The starting design, a 117-residue nanobody, sat against an XRE family transcriptional regulator from an unclassified Caudoviricetes virus, using its CDR loops and part of its framework. The target sequence may represent a single domain.

Target: MKLMSVGELLKDGYLEPSGMSLNELASKLEVSPSSLSRVITGKSVLTVEMAIKLESVWPRKAYTWLHHQLKHQLQEVGYYD

Starting design: QVQLVESGGGLVQAGDSLRLSCAASGRNFEDYDAGWFRQAPGKERERVASISDDGFDTDYADSVKGRFTISRDNAKRTLYLQMNTLKPEDTAVYYCAASGEFSGLYWGQGTQVTVSS

Backbone model:
């Protein structure tokens, strides 16, 4: 199964269905919009710190975010194929 | 797809307790992280508590720590929020929410909790 990146999941699975802008989320997480944008576009990894902050906005646990990122990273290098 | 239905809200007095339930329908609720959120009139929705799919990892908003307890019964596909020592500031619509590894984000329709002084 082709996984979304953690950034794609955050954008398409959470932000857009919630009607929340990137700026609104950045404010809730107390991070800069540019740092959040870099995670969404895949220019930066989702850190443990940011994953913990996401728990204040949605029920998804930090572990679940980070586990998804790990599986996607392994898939991208062909680990499962 | 998961559907979530909250129950147990109502009008109570300060100091009272209430227990909210969230019934999940659909397959594999045991694979979902879940939580309770609330929204008071004129305020943004805020997290109250969260719980991992296996029930082991819980966390709470500071404003409810020591008073509220989240729990789940995966065999019954039910999420609970025990609310003790209720305060007027706890007045809100309470929402159950769930998120699975590969499934999206699901919200219930909400249940009103009103705490009078």
């Amino acid at each position: 199964m082709k996984l979304m990146s953690v950034g794609e999941l955050l954008k398409d699975g959470y932000l857009e269905p919630s009607g929340m802008s990137l700026n609104e989320l950045a404010s809730k997480l107390e991070v800069s919009p540019s740092s959040l944008s870099r995670v969404i576009t895949g220019k930066s990894v989702l850190t443990v710190e940011m994953a913990i902050k996401l728990e204040s906005v949605w029920p998804r646990k930090a572990y679940t975010w980070l586990h998804h990122q790990l599986k996607h990273q392994l898939q991208e290098v062909g680990y499962y194929d | 797809q998961v559907q979530l239905v909250e129950s147990g809200g109502g009008l109570v007095q300060a100091g009272d307790s209430l227990r909210l339930s969230c019934a999940a329908s659909g397959r594999n609720f045991e694979d979902y992280d879940a939580g309770w959120f609330r929204q008071a009139p004129g305020k943004e929705r805020e997290r109250v508590a969260s719980i991992s799919d296996d029930g082991f990892d819980t966390d709470y908003a500071d404003s409810v720590k020591g008073r509220f307890t989240i729990s789940r019964d995966n065999a019954k596909r039910t999420l609970y929020l025990q609310m003790n020592t209720l305060k007027p500031e706890d007045t809100a619509v309470y929402y159950c929410a769930a998120s699975g590894e590969f499934s999206g984000l699901y919200w219930g329709q909400g249940t009103q909790v009103t705490v009078s002084s």

Residues are numbered sequentially along each chain, not by an antibody scheme. The binder gathered around the target's W58–K61 loop. Binder F37, A97 and L105 lay against target P59, CDR3 met target Y14 and R60, and binder D33, S50 and D57 made polar contacts with target K61. At the framework edge, binder E44 formed a salt bridge with target K28.

None of these binders was made or assayed, and all structures and effects on binding were computed. Each variant was built on the best design so far, the incumbent, and compared with it.

The first mutation was G35A in CDR1, where the glycine only grazed target P59. The mutant looked like an improvement in predicted binding and became the incumbent. A35 packed against that proline, and binder F37 gained contact with target S56. The added methyl group probably filled a small gap beside the proline ring.

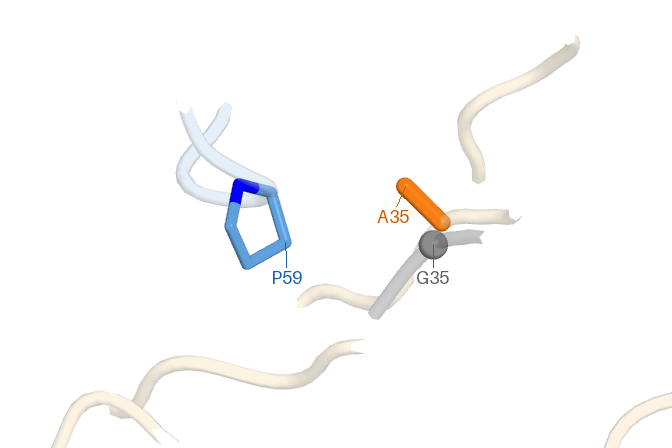
G35A beside target P59, with the old side chain in gray, the new one in orange and target residues in blue. These views use one predicted model apiece and draw its polar contacts as dashes; a bond that most other predictions lack is treated as absent in the text.

S99V replaced a CDR3 serine that hydrogen-bonded to target Y14 and rested against target R60. This variant was predicted to bind far worse, and S99 was kept. No reliable pose emerged. Valine lacks the hydroxyl and adds a branched carbon, either of which could have upset a close polar fit.

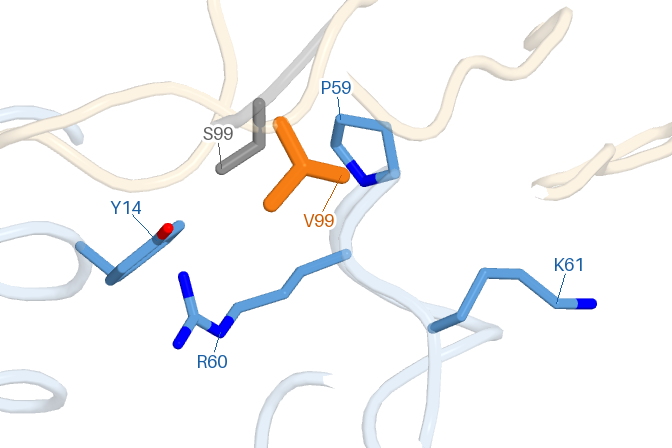
S99V laid onto the earlier design's pose, with target Y14, P59, R60 and K61.

D59A altered a CDR2 aspartate that lay near the likewise negative target E55. The predicted effect was stronger binding, and the mutation was carried forward. A59 only brushed target E55 and K61, while binder F37 lost its contact with target P59. With little new packing, the gain most plausibly came from relieving charge repulsion.

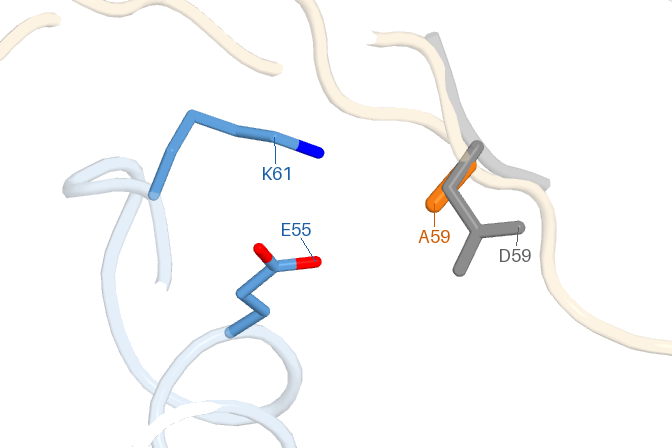
D59A with target E55 and K61.

S99K put a lysine in place of the serine that bonded to target Y14 and touched target P59 and R60. In the predictions this was a large step backward, and it was discarded. The binder could not be placed with confidence. A long cationic chain probably had too little room here and may also have been repelled by target R60.

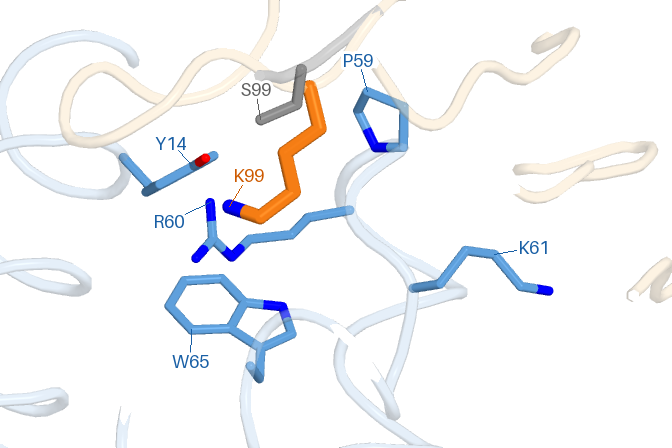
S99K laid onto the earlier design's pose, with target Y14, P59, R60, K61 and W65.

S50K changed a CDR2 serine that hydrogen-bonded to and packed against target K61. The variant's computed binding was much weaker, so the incumbent stood. K50 instead reached the backbone of target E55 and lay against target P59. Binder D33 gained a salt bridge to target K61 but lost its hydrogen bonds to that residue's backbone and to target T64. The lysine appeared to force a rearrangement whose new contacts did not repay those lost.

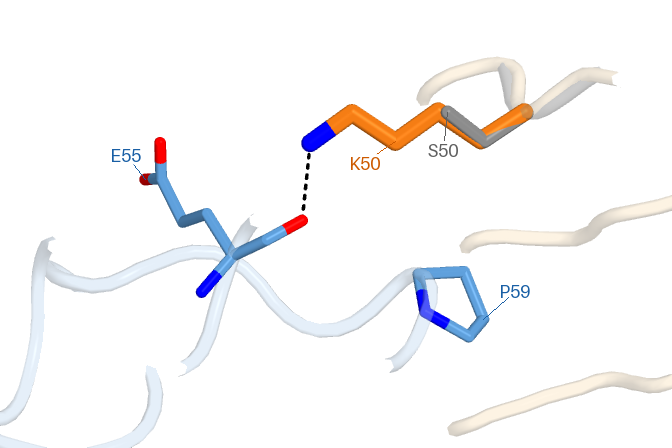
S50K with target E55 and P59, the old binder laid onto the new pose.

E101R reversed the charge of a CDR3 glutamate that formed a salt bridge with target K71 in the incumbent. Predicted binding became neither stronger nor weaker, and E101 was retained. R101 hydrogen-bonded to target H67, and binder F37 regained target P59. One polar partner seemed to substitute for another.

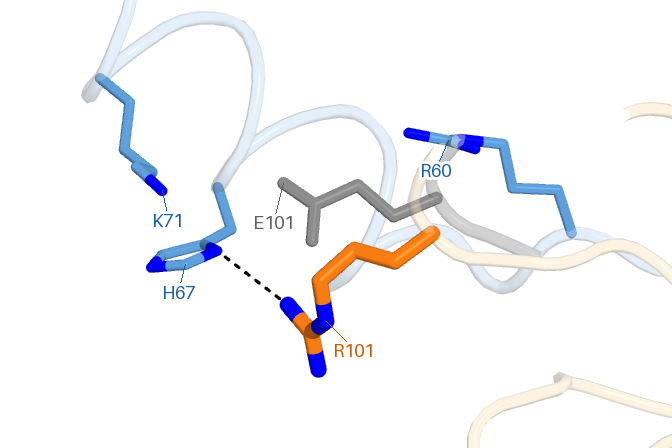
E101R with target R60, H67 and K71.

S52L enlarged a CDR2 serine that made only slight contact with target K61. The mutant looked like a wash in the predictions and was not adopted. L52 packed against target K61 and Y63, but the extra contact brought no evident benefit.

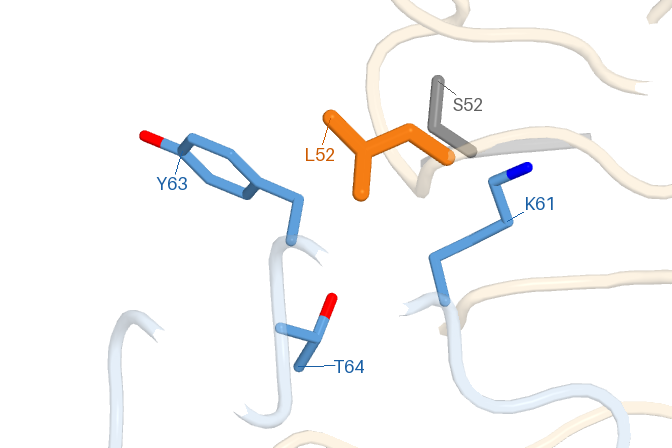
S52L with target K61, Y63 and T64.

The next variant combined S52R, at the same lightly engaged serine, with S103G in CDR3, where the serine had no consistent target contact. It was predicted to bind better and became the incumbent, carrying both mutations forward. R52 lay along target K61 and Y63, while G103 came lightly against target L9, Y14 and R60. Added packing or a more pliable CDR3 could have helped, but this comparison could not separate them.

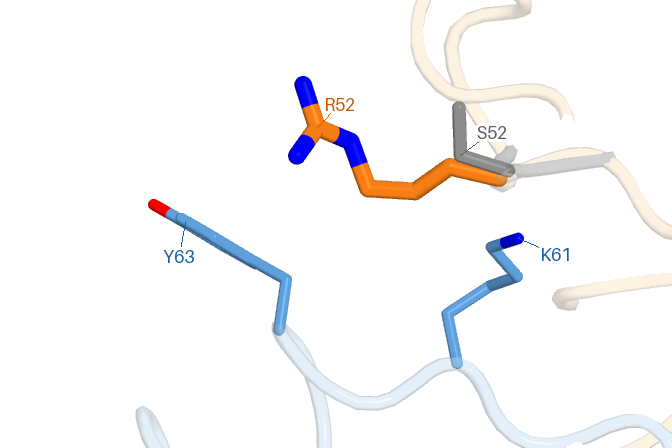
S52R with target K61 and Y63.

R52W exchanged the arginine lying along target K61 and Y63 for tryptophan. The expected effect was much weaker binding, and R52 stayed. W52 kept contact with target Y63 but not K61. Since serine, leucine and arginine had all been accommodated, the broad, rigid ring was a likelier problem than the loss of charge.

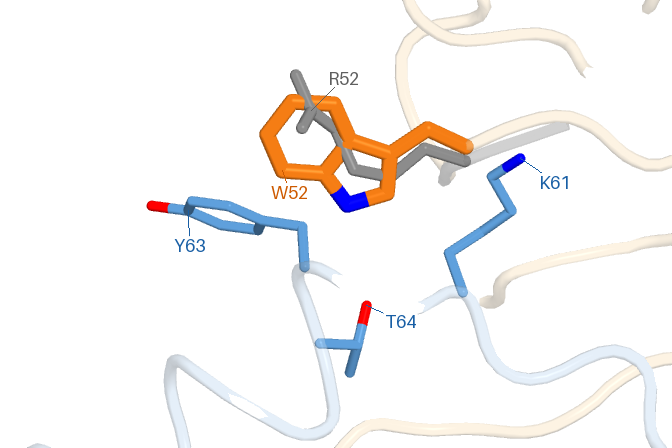
R52W with target K61, Y63 and T64.

A35V and A98Q together enlarged two binder alanines near target P59, with A35 packed against it and A98 at the edge of contact. The double mutant looked like a major setback for predicted binding and was dropped. It yielded no trustworthy pose. Crowding around the proline was plausible, though neither mutation could be blamed individually.

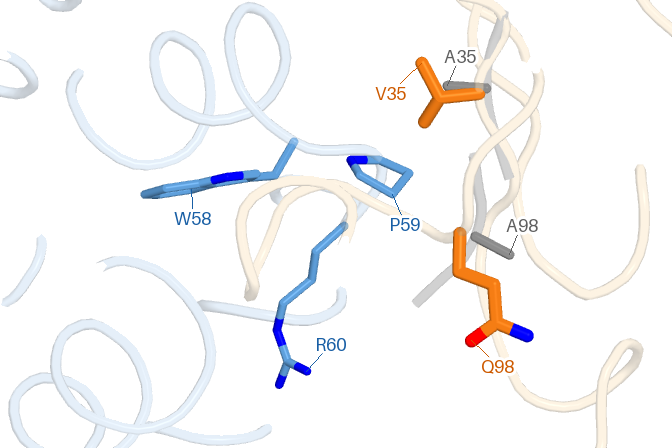
A35V and A98Q laid onto the earlier design's pose, with target W58, P59 and R60.

R52S restored the original serine, removing the arginine that packed against target K61 and Y63. This variant was computed to bind about as well, and the incumbent was unchanged. S52 again only skimmed target K61. Because G103 was still present, the result suggested that S103G had supplied most of the earlier paired gain, perhaps by letting CDR3 settle closer to the target.

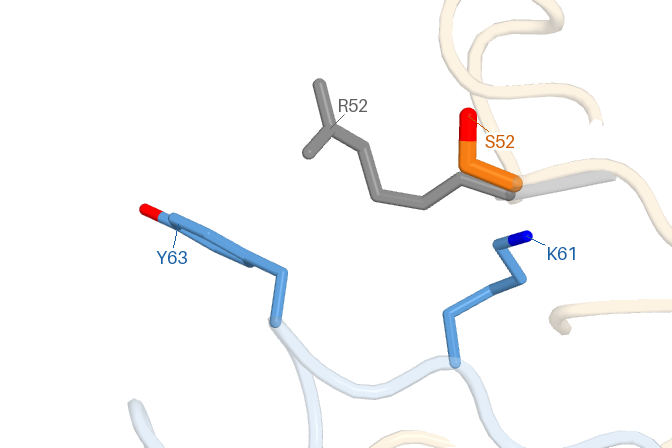
R52S with target K61 and Y63.

F102L replaced a CDR3 phenylalanine that rested on target L3. Modelled binding was essentially unchanged, and F102 was kept. L102 gave up that contact and lightly touched target L9 and R60, implying that the aromatic ring contributed little.

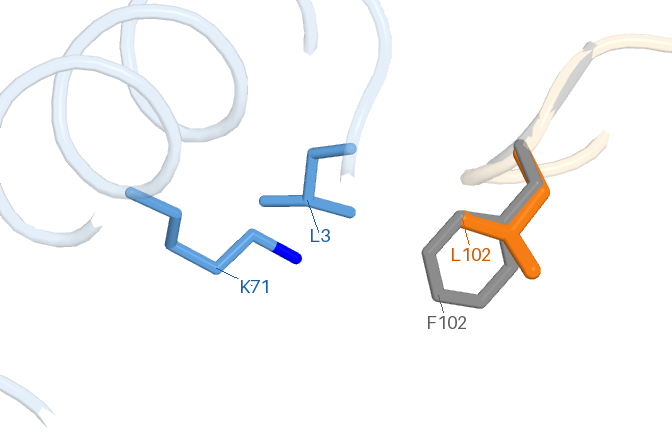
F102L with target L3 and K71.

S99W introduced tryptophan at the serine that hydrogen-bonded to target Y14 and packed against target Y14 and R60. The predictions showed a severe step backward, and the mutation was rejected. The complex had no well-defined pose. Branched, cationic and aromatic replacements had now all fared alike, pointing to a need for serine's small size, its hydroxyl, or both.

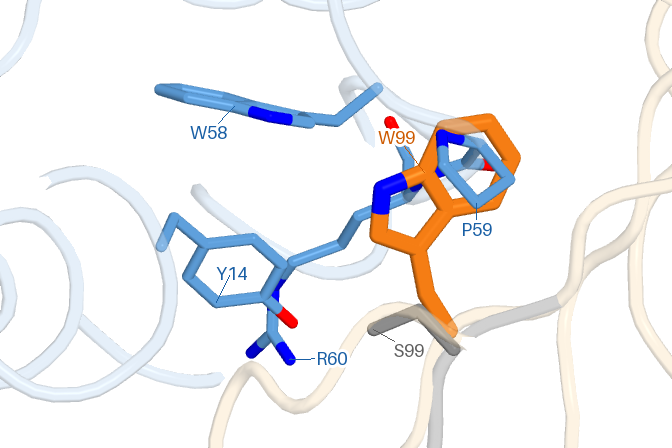
S99W laid onto the earlier design's pose, with target Y14, W58, P59 and R60.

A35V was then paired with L105V in CDR3. Binder A35 had packed against target P59, and binder L105 against target W58 and P59. The variant was predicted to bind far more weakly and was set aside. Both valines kept those contacts, V105 added target Y14, and binder D57 gained a backbone hydrogen bond to target K61, so the contacts did not explain the decline. A35V was common to two poor variants but was never examined alone.

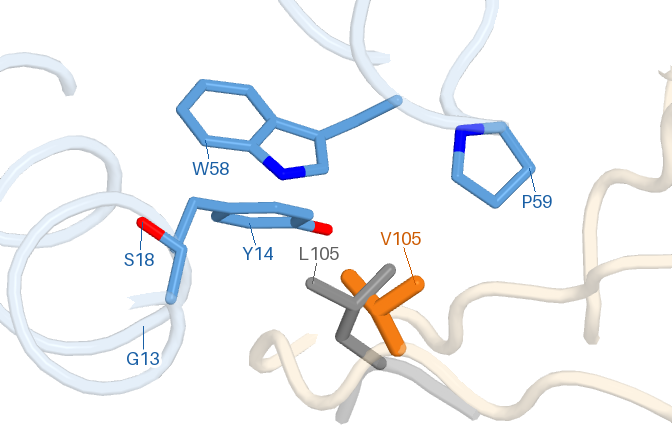
L105V with target G13, Y14, S18, W58 and P59.

G100L added a side chain to a CDR3 glycine whose backbone hydrogen-bonded to target R60. The predicted effect was weaker binding, and G100 remained. L100 lost that bond and made only glancing contact with target Y14 and R60. Glycine may have allowed a backbone shape that leucine could not readily adopt.

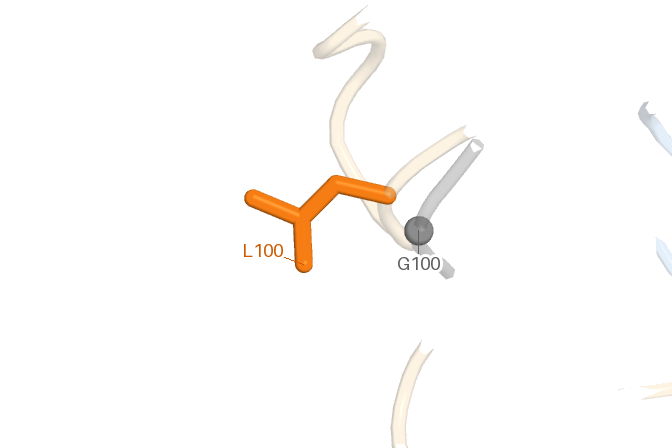
G100L, with no target residue close enough to be drawn.

D33Y in CDR1 was combined with A98V in CDR3. Binder D33 had packed against target R60 and K61 and hydrogen-bonded to target T64 and the K61 backbone, whereas binder A98 had just reached target P59. The mutant looked far worse in predicted binding and was not retained. No dependable placement was found. Loss of the aspartate's bonds, added bulk at either position, or both could have been responsible.

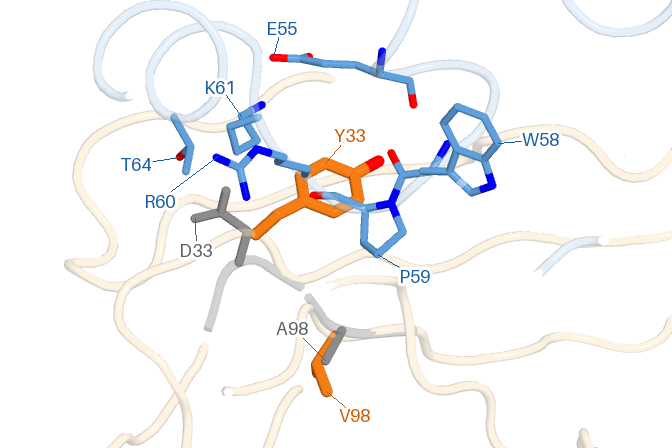
D33Y and A98V laid onto the earlier design's pose, with target E55, W58, P59, R60, K61 and T64.

Another variant joined S50K with E101A. Binder S50 had hydrogen-bonded to target K61, while binder E101 had a salt bridge to target K71 and a backbone hydrogen bond to target R60. It was expected to bind much worse, leaving the incumbent in place. Its pose was unresolved. S50K had already been damaging alone and might have sufficed, so the effect of E101A remained unknown.

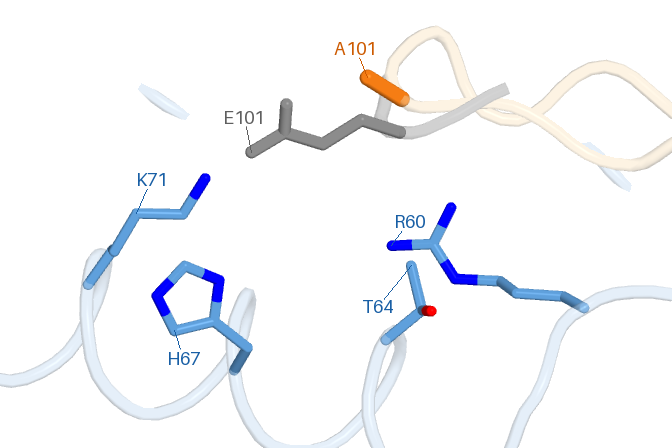
E101A laid onto the earlier design's pose, with target R60, T64, H67 and K71.

D57E lengthened a CDR2 aspartate that packed and formed a salt bridge with target K61 but also lay near the negative target E55. Predicted binding neither rose nor fell appreciably, and D57 was kept. E57 still packed against target K61 but lost both the salt bridge and the proximity to target E55, changes that may have offset each other.

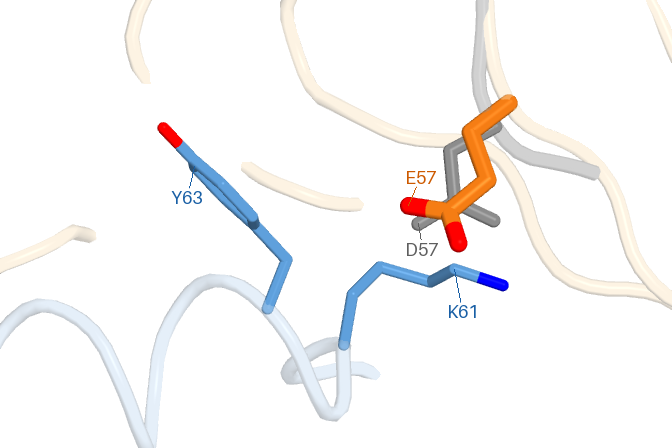
D57E with target K61 and Y63.

The best design overall carried G35A, S52R, D59A and S103G. It had a confidently modelled interface and was predicted to bind far better than the starting design.

Final design: QVQLVESGGGLVQAGDSLRLSCAASGRNFEDYDAAWFRQAPGKERERVASIRDDGFDTAYADSVKGRFTISRDNAKRTLYLQMNTLKPEDTAVYYCAASGEFGGLYWGQGTQVTVSS

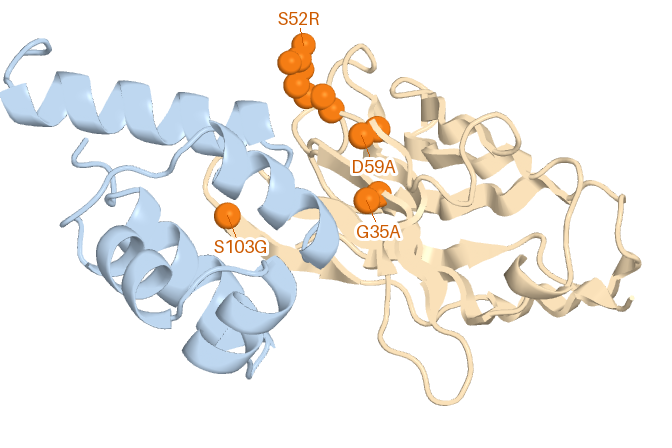
The whole final complex, with the target in pale blue, the binder in pale orange and side chains that differ from the start as orange spheres.

Overall, the predictions favored a close fit around the target's W58–K61 loop. Target P59 was best served by a nonpolar surface of binder A35, F37, A97 and L105, with alanine preferred to glycine at position 35. Target Y14 and R60 called for a small, hydrogen-bonding serine at binder position 99 and glycine at 100, with glycine apparently helpful at 103 too. Target K61 was held by the short polar side chains of binder D33 and S50, although D33 was never mutated alone. Near target E55, neutral alanine was preferred to aspartate at binder position 59. Framework salt bridges from binder E44 to target K28 and from binder R47 to target E55 completed the final interface but were not probed.

Binder positions 52, 57, 101 and 102 tolerated some change without predicted gain. The predictions argued against larger residues at binder position 99, lysine at 50, tryptophan at 52 and leucine at 100. Enlarging binder A35 or A98 also looked risky, though that evidence came only from paired mutations.